The binder covers a small patch on an ATP-cone domain-containing protein from a Candidatus Saccharibacteria bacterium. The patch consists of a largely hydrophobic helix face near the C-terminus, the loop that follows it, and a histidine from another loop.

Target sequence: MVCIYCGSETEISNSRNQKKTNSKWRRRTCPHCQATLTTIETFDLSKAVSVRSNKSYQPFSRDKLFISLFYSCKHLKKPELVAGGLTDTIISKLMPRISDATIDISEIIEVSADTLKHFNKAAHVYYLAYHPLQTKNS

The starting design is a 70-residue minibinder: GMVEQFKKIIEIVIEMMEKAGAKKEEYEKLIEEVEEILRGDGLSEEDEEKVRRKLIQLAEMVVEFEEKQA

A model of the two together, with the target as the first chain:
């Protein structure tokens, strides 16, 4: 992995396992320009997890989850930072609910709504008004 | 359907208002406006959006009342 400042090969100077996010944190040092850089290694969930909605399947999308949370949190200061943190929290909560590399959209909505309920009541209502708990025929 | 989900949201909002110490008169009319829309036969996309806006308005009022208690 090359340095983003000078293009020289970087060296790993530290590594840590992060259990909560199932990721590997690495500090890299460029021996040429002495820069320090951080990398986070995670599984690509868009390649590993499918979201089922009725009879349709789509790849899991962190970006779609983030957008739904961002719009629910637009009334707050720095909604992009808040939504980013909520996205990480919700993905963490979703991992145990994955079965056969698949998760129902209803599970994502349930976990997201519950997380928002304990975070901010207006965001919770906003989310439910645009993402109702599914009871429709498929 | 959507009508049932919106009715569930109304119950949630009322509970939130009560816990926040809001007086019934401060939110009751807006609740009645939402319920009137939901009594109609079928819910148009326009009516759904009106309901969403009113429910969000109620939720913003809950936050405001909670801030006054802090």
């Amino acid at each position: 992995m090359v340095c983003i400042y000078c293009g020289s090969e970087t060296e790993i100077s530290n590594s840590r396992n992060q259990k909560k996010t199932n990721s590997k944190w690495r500090r890299r040092t460029c021996p040429h320009c002495q820069a320090t850089l951080t990398t986070i290694e995670t599984f690509d969930l868009s390649k590993a997890v499918s979201v089922r909605s009725n009879k349709s399947y789509q790849p899991f999308s962190r970006d779609k989850l983030f957008i739904s949370l961002f719009y629910s949190c637009k009334h707050l200061k720095k909604p992009e930072l808040v939504a980013g943190g909520l996205t990480d929290t919700i993905i963490s909560k979703l991992m145990p609910r994955i079965s056969d590399a698949t998760i129902d959209i209803s599970e994502i909505i349930e976990v997201s709504a519950d997380t928002l309920k304990h975070f901010n009541k207006a965001a919770h209502v906003y989310y439910l008004a645009y993402h109702p708990l599914q009871t429709k025929n498929s | 359907g959507m009508v049932e989900q919106f009715k569930k949201i109304i119950e949630i909002v009322i509970e939130m208002m009560e816990k926040a110490g809001a007086k019934k008169e401060e939110y009751e009319k807006l609740i009645e406006e939402v319920e009137e829309i939901l009594r109609g036969d079928g819910l148009s996309e326009e009516d759904e959006e009106k309901v969403r806006r009113k429910l969000i308005q109620l939720a913003e009022m809950v936050v405001e009342f909670e801030e006054k208690q802090a």

All structures here are predicted, and every judgment of binding is computed from them rather than measured.

Initially, the binder's Met2 and Gln5 rest against target Pro132. Along the binder's first helix, Ile9 meets target Leu128 and Ala129, Val13 meets Val125, and Met16 meets Lys121 and Val125. From its third helix, Glu49, Arg52, Ile56, Ala59 and Glu66 line the target helix from Tyr130 back to Lys121. Every replacement is made in the binder, and each variant is compared with the parent sequence, meaning the best design so far.

What happens on changing Ala59 to Leu, in the third helix? The variant ranks higher and becomes the parent sequence. Alanine touches target Ala122 and Val125, while leucine also reaches Tyr126, probably filling this hydrophobic space more fully. Elsewhere, binder Ile12 gains contact with target Val125 and Met16 with Ala122, although Glu49 loses its hydrogen bond to target Tyr130 and Glu66 its salt bridge to Lys121.

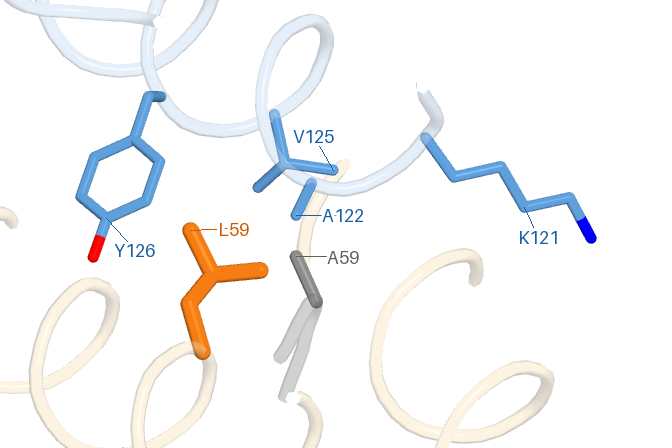
Ala59 to Leu, with the old side chain in gray, the new one in orange, and target Lys121, Ala122, Val125 and Tyr126 in blue. In every panel, a dashed line is a polar contact in that particular model; the text goes by what most predictions agree on, which may be fewer bonds.

How do Met2 to Lys, Val13 to Gln and Leu59 to Ala fare together? They are strongly disfavored by the calculation. In the parent sequence, Met2 lies against target Pro132, Val13 grazes Val125, and Leu59 spans Ala122, Val125 and Tyr126. The variant cannot be placed reliably on the target. Loss of hydrophobic surface is a plausible cause, though each replacement's share is unknown.

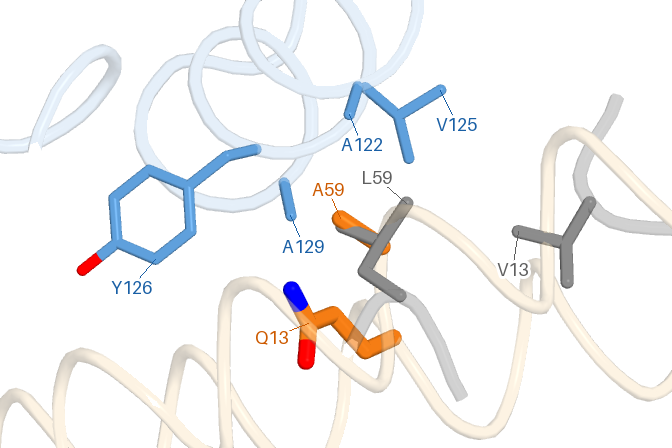
Leu59 to Ala and Val13 to Gln, with target Ala122, Val125, Tyr126 and Ala129.

What about Gln5 to Ala, Ile9 to Val and Met17 to Phe, all in the first helix? This variant ranks far lower. Ala5 still touches target Pro132 but cannot make glutamine's hydrogen bonds to the backbone of Leu128, His131 and Leu133. Val9 retains target Leu128 while losing Val125 and Ala129, and position 17 has no lasting contact either way. Both sets of losses may contribute.

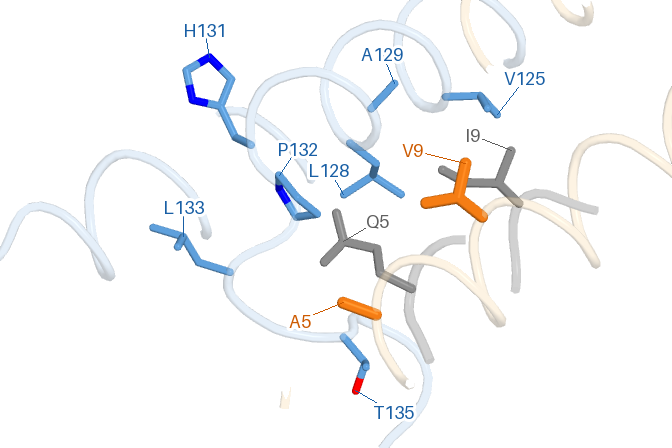
Gln5 to Ala and Ile9 to Val, near target Val125, Leu128, Ala129, His131, Pro132 and Leu133.

What follows from Ile9 to Tyr, Glu15 to Phe and Lys19 to Thr? The combination is predicted to be very harmful. Ile9 normally nestles among target Val125, Leu128 and Ala129, while Glu15 and Lys19 lie near target Lys121. Tyrosine may be too bulky for the isoleucine site, but the variant yields no dependable binding arrangement in which to check this.

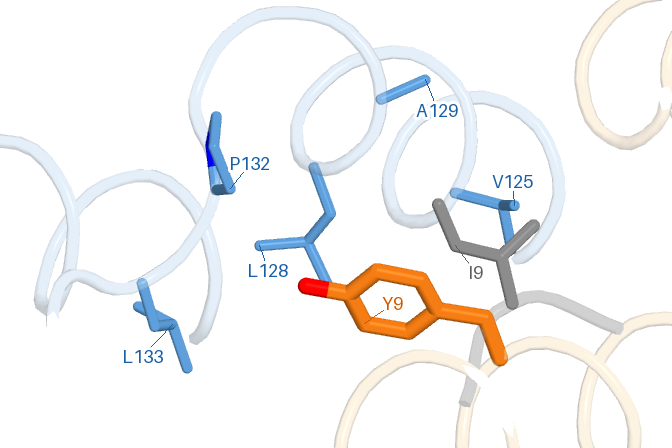
Ile9 to Tyr, with target Val125, Leu128, Ala129, Pro132 and Leu133.

How does the binder respond to Ile9 to Met, Glu49 to Gln and Leu59 to Met? It underperforms badly in silico. Both methionines touch the same target residues as their predecessors, and Gln49 gives up only a faint contact with target Tyr130. Binder Gln5 loses its hydrogen bonds to target Leu128 and His131, and Arg52 leaves Tyr130. Flexible methionines may seat the helices less precisely than branched side chains, though no single cause is isolated.

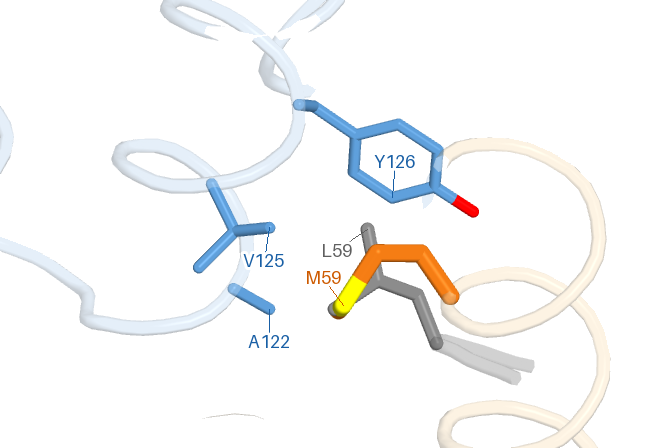
Leu59 to Met beside target Ala122, Val125 and Tyr126.

Where does a variant with Gln5 to Ala, Glu60 to Asp and Glu66 to Val stand? It ranks lower than the parent sequence. Ala5 again lacks the hydrogen bonds to the target backbone, and binder Ile9, Ile12 and Leu59 each lose some packing. Asp60, however, hydrogen-bonds to target Tyr126, which glutamate only brushes, while position 66 stays clear of the target. The losses appear to outweigh that gain.

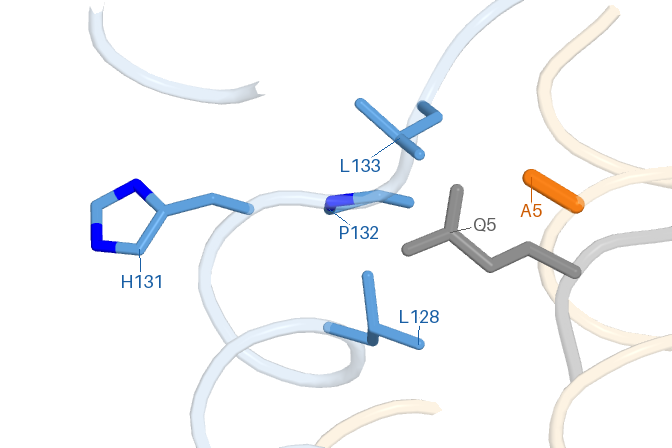
Gln5 to Ala, with target Leu128, His131, Pro132 and Leu133.

What does Leu59 to Phe do alone? The calculation strongly disfavors it. Leucine fits against target Ala122, Val125 and Tyr126, whereas phenylalanine leaves the binder without a trustworthy placement. Since leucine also outperforms alanine, the site seems to suit a medium-sized aliphatic side chain, with too little room for a rigid ring.

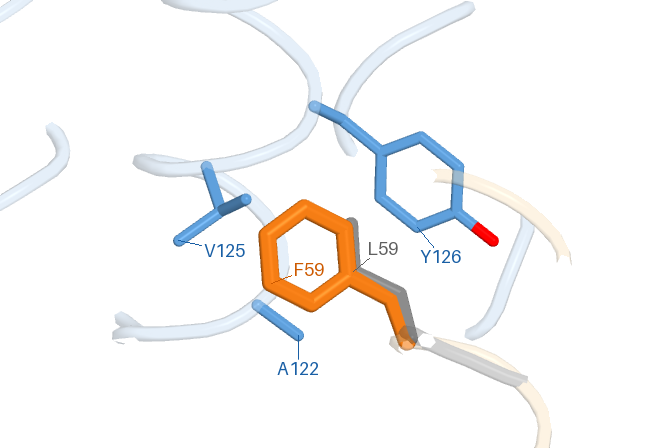
Leu59 to Phe, with the variant laid onto the parent's pose beside target Ala122, Val125 and Tyr126.

And Val63 to Gln, a turn farther along the third helix? It is predicted to be harmless, ranking about level, and the parent sequence is kept. Valine rests on target His75, which glutamine only skims. Close hydrophobic contact with this loop residue therefore seems dispensable.

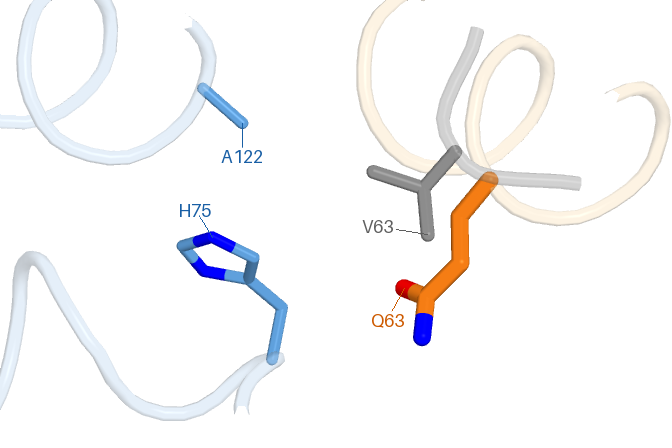
Val63 to Gln near target His75 and Ala122.

What is the effect of the neighboring replacement, Val62 to Leu? The variant underperforms in silico. Neither side chain makes a lasting contact with the target, so the contacts do not explain the result. Leucine might disturb packing within the binder itself.

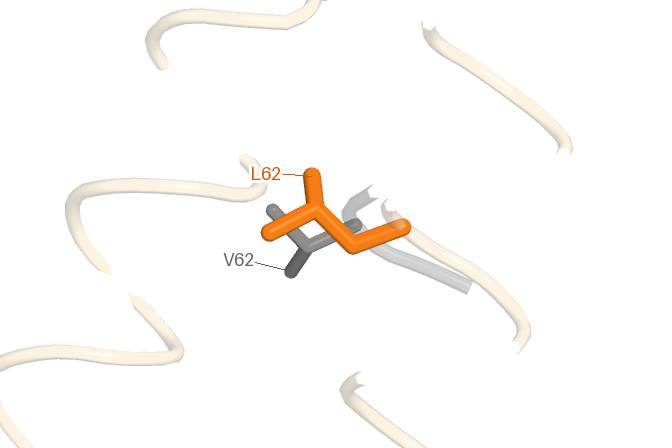
Val62 to Leu, with no target residue close enough to be drawn.

How does Lys8 to Pro fare in the first helix? It ranks far lower. Lys8 has no stable contact with the target, yet the proline variant cannot be positioned with confidence. Proline lacks the backbone amide hydrogen used in helical hydrogen bonding, so it probably distorts the segment that presents binder Gln5 and Ile9.

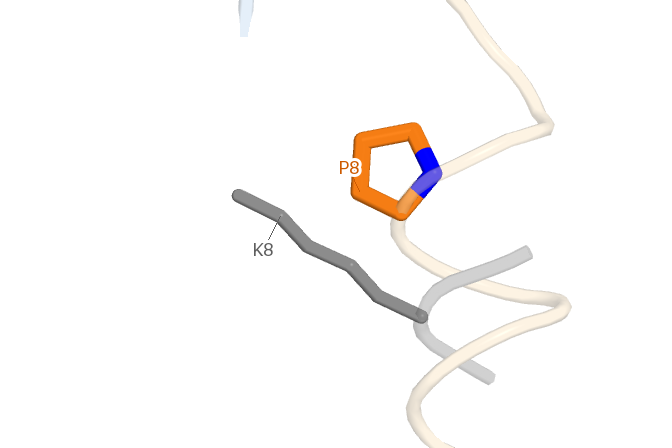
Lys8 to Pro, with no target residue within drawing range.

What comes of Arg52 to Ser, in the third helix? This replacement is predicted to be very harmful. Arginine hydrogen-bonds to the backbone of target Ala129 and lies against Ala129 and Tyr130. With serine, no convincing complex emerges, presumably because such a short side chain can supply neither the reach nor the packing.

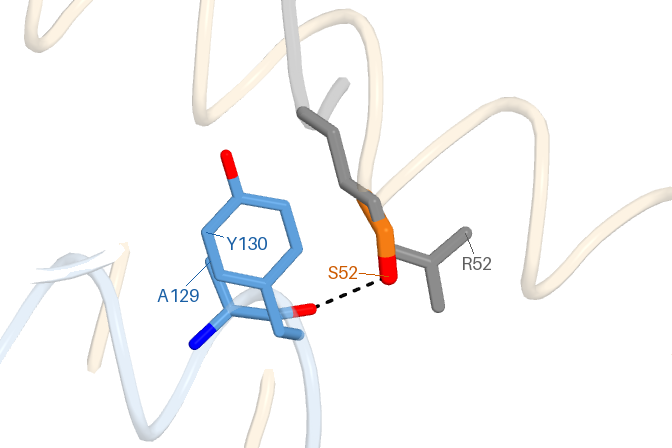
Arg52 to Ser beside target Ala129 and Tyr130.

What happens with Glu36 to Arg, Asp47 to Glu and Glu60 to Asp? The variant outperforms the parent sequence in silico and takes its place, so all three are carried forward with Leu59. Positions 36 and 47 make no persistent target contact before or after. Where Glu60 only grazes target Tyr126, the shorter Asp60 hydrogen-bonds to it through both backbone and side chain. Binder Val63 also gains contact with that tyrosine, while Leu59 loses target Ala122. Closer engagement of Tyr126 is a reasonable explanation, but Asp60 is not tested alone.

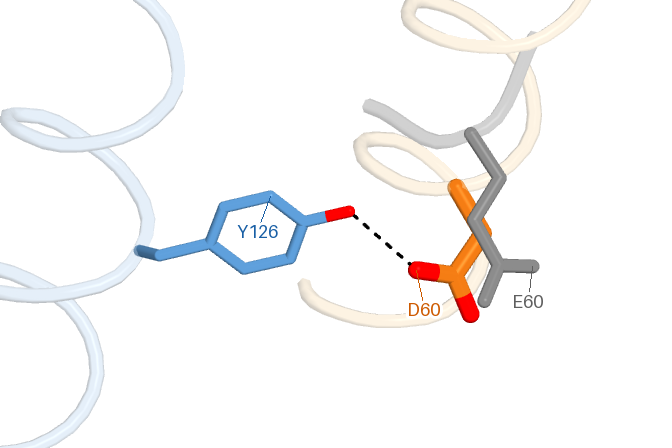
Glu60 to Asp beside target Tyr126.

What does Ile9 to Val do by itself? It is strongly disfavored by the calculation. Isoleucine reaches target Val125, Leu128 and Ala129, but valine, one carbon smaller, reaches only Leu128. Binder Glu15 also loses a salt bridge to target Lys121, and Arg52 its packing against Ala129. Underfilling this site appears to unsettle the wider interface, and may account for much of the earlier Val9 variant's decline.

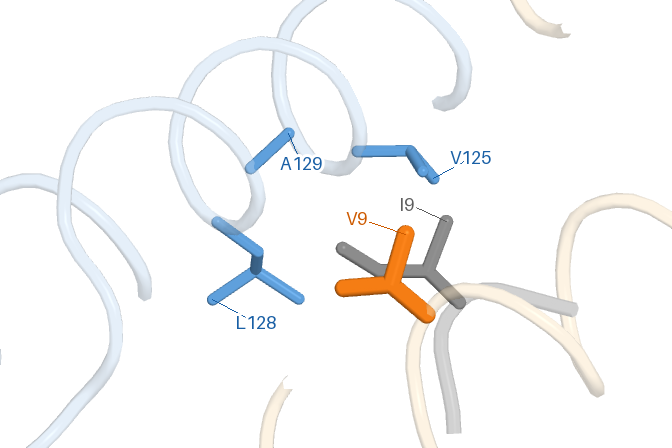
Ile9 to Val among target Val125, Leu128 and Ala129.

How do Glu4 to Met, Ile12 to Met and Glu66 to Ile compare with the parent sequence? Together they rank far lower. Met12 keeps isoleucine's contact with target Val125 and adds Leu128, while binder Gln5 loses its packing against Leu128 and its hydrogen bonds to Leu128 and His131. Positions 4 and 66 remain off the interface, each trading a charge for a hydrophobic side chain. The contacts leave the cause uncertain.

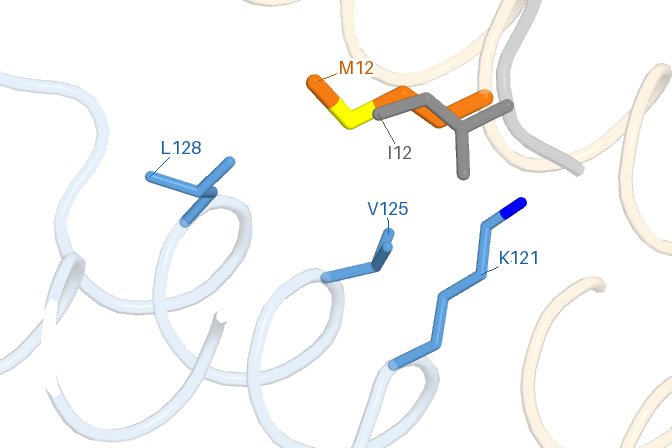
Ile12 to Met, with target Lys121, Val125 and Leu128.

What if Ile12 to Met comes instead with Ile31 to Ala and Gly42 to Ser? This set is predicted to be harmless but no improvement, so the parent sequence stays. Met12 still touches target Val125, and positions 31 and 42, in the second helix and a loop, make no lasting target contact. Binder Gln5 loses the same interactions as in the preceding variant. That suggests neither those losses nor Met12 alone explains the preceding drop, and the replacements at 4 and 66 may matter.

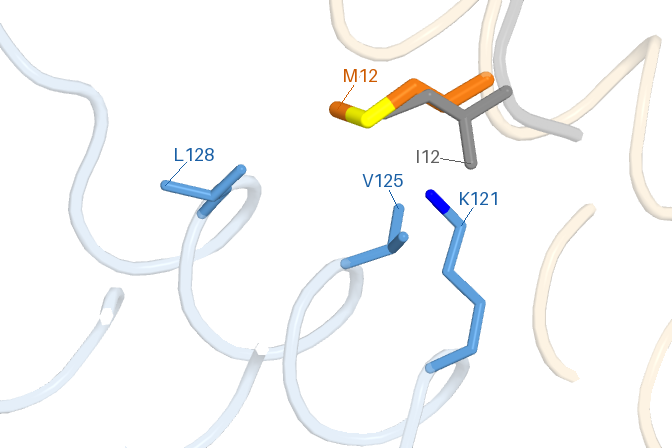
Ile12 to Met in this combination, near target Lys121, Val125 and Leu128.

What results from Gln5 to Lys, Phe6 to Met and Glu15 to Lys? The variant is disfavored by the calculation. Lys5 only brushes the target from Pro132 to Thr135, without glutamine's hydrogen bonds, and position 6 swaps a faint contact with target Ala129 for one with Pro132. Reversing the charge at 15 removes the salt bridge to target Lys121. Binder Ile9 and Ile12 lose packing too, so several effects may add up.

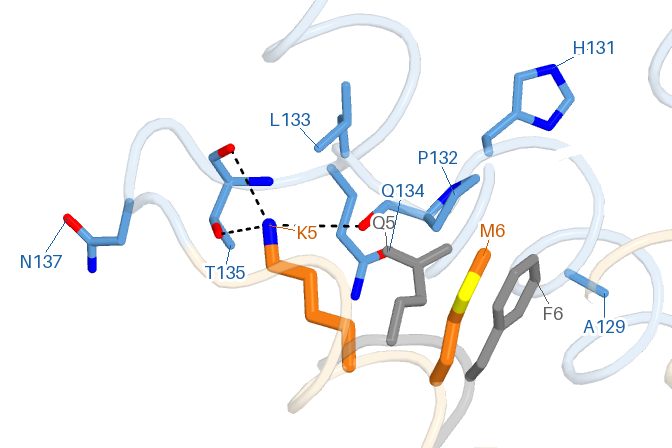
Gln5 to Lys and Phe6 to Met, with target Ala129 and the stretch from His131 to Thr135.

How does a variant carrying Ile9 to Trp, Met16 to Phe and Arg52 to Asp perform? It underperforms by a wide margin in silico. The original residues cover much of the target helix: Ile9 on Val125, Leu128 and Ala129, Met16 on Lys121 and Ala122, and Arg52 on Ala129 and Tyr130. The variant's placement is too uncertain to interpret, though crowding by the rings and loss of arginine's reach are both plausible.

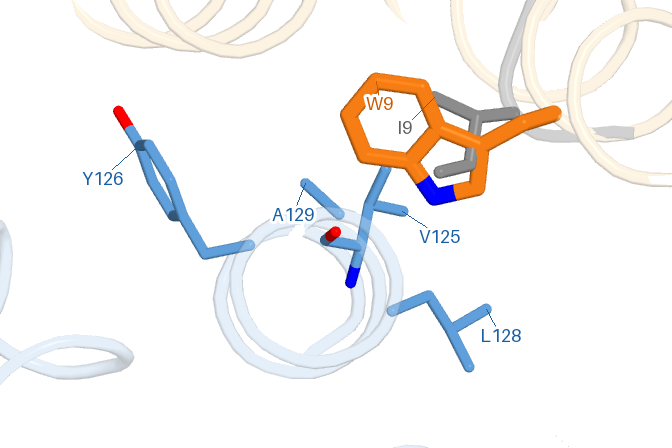
Ile9 to Trp, with the variant laid onto the parent's pose beside target Val125, Tyr126, Leu128 and Ala129.

What about Gly1 to Ser, at the binder's N-terminus? The ranking is essentially unchanged, and the parent sequence is retained. Glycine has no regular target partner and serine merely grazes target Thr135, as might be expected of a flexible chain end.

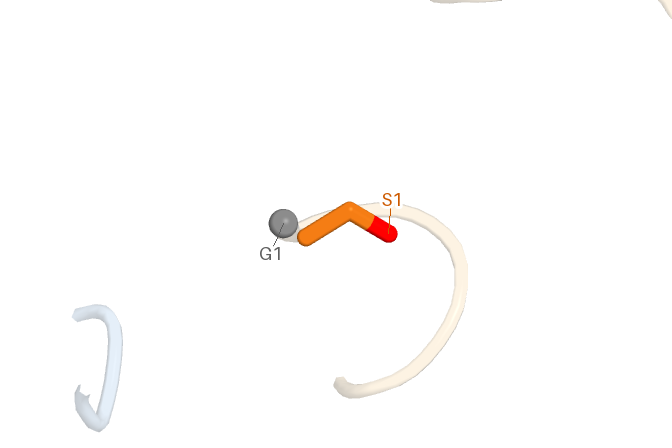
Gly1 to Ser, with no target residue near enough to be drawn.

The best design overall carries Ala59 to Leu, Glu36 to Arg, Asp47 to Glu and Glu60 to Asp. It ranks far higher than the starting design, and its interface is predicted with confidence.

Its sequence: GMVEQFKKIIEIVIEMMEKAGAKKEEYEKLIEEVERILRGDGLSEEEEEKVRRKLIQLLDMVVEFEEKQA

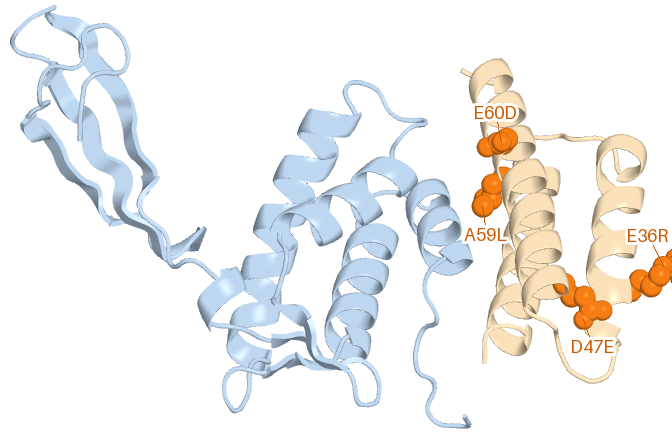
The whole final complex, with the target in pale blue, the binder in pale orange, and side chains that differ from the start as orange spheres.

For this target, the predictions favor closely fitted aliphatic side chains around its Val125. The clearest cases are binder Ile9, where even valine is too small, and Leu59, which outperforms both alanine and phenylalanine. They also favor a long side chain at binder position 52, where arginine packs against target Ala129 and Tyr130 and hydrogen-bonds to the backbone. Binder Ile12, Met16 and Ile56 complete the modelled hydrophobic contact with the target helix.

Around that center, the favored design pairs binder Gln5 with the target backbone near Pro132, Asp60 with Tyr126, and Glu15 with Lys121, although the evidence for each comes only from combined replacements. Binder positions 1 and 63 appear to tolerate polar replacements. The predictions argue against aromatic rings at 59 and probably at 9, a short side chain at 52, and proline within the first helix. They also counsel care away from the interface, where even Val62 to Leu lowers the ranking.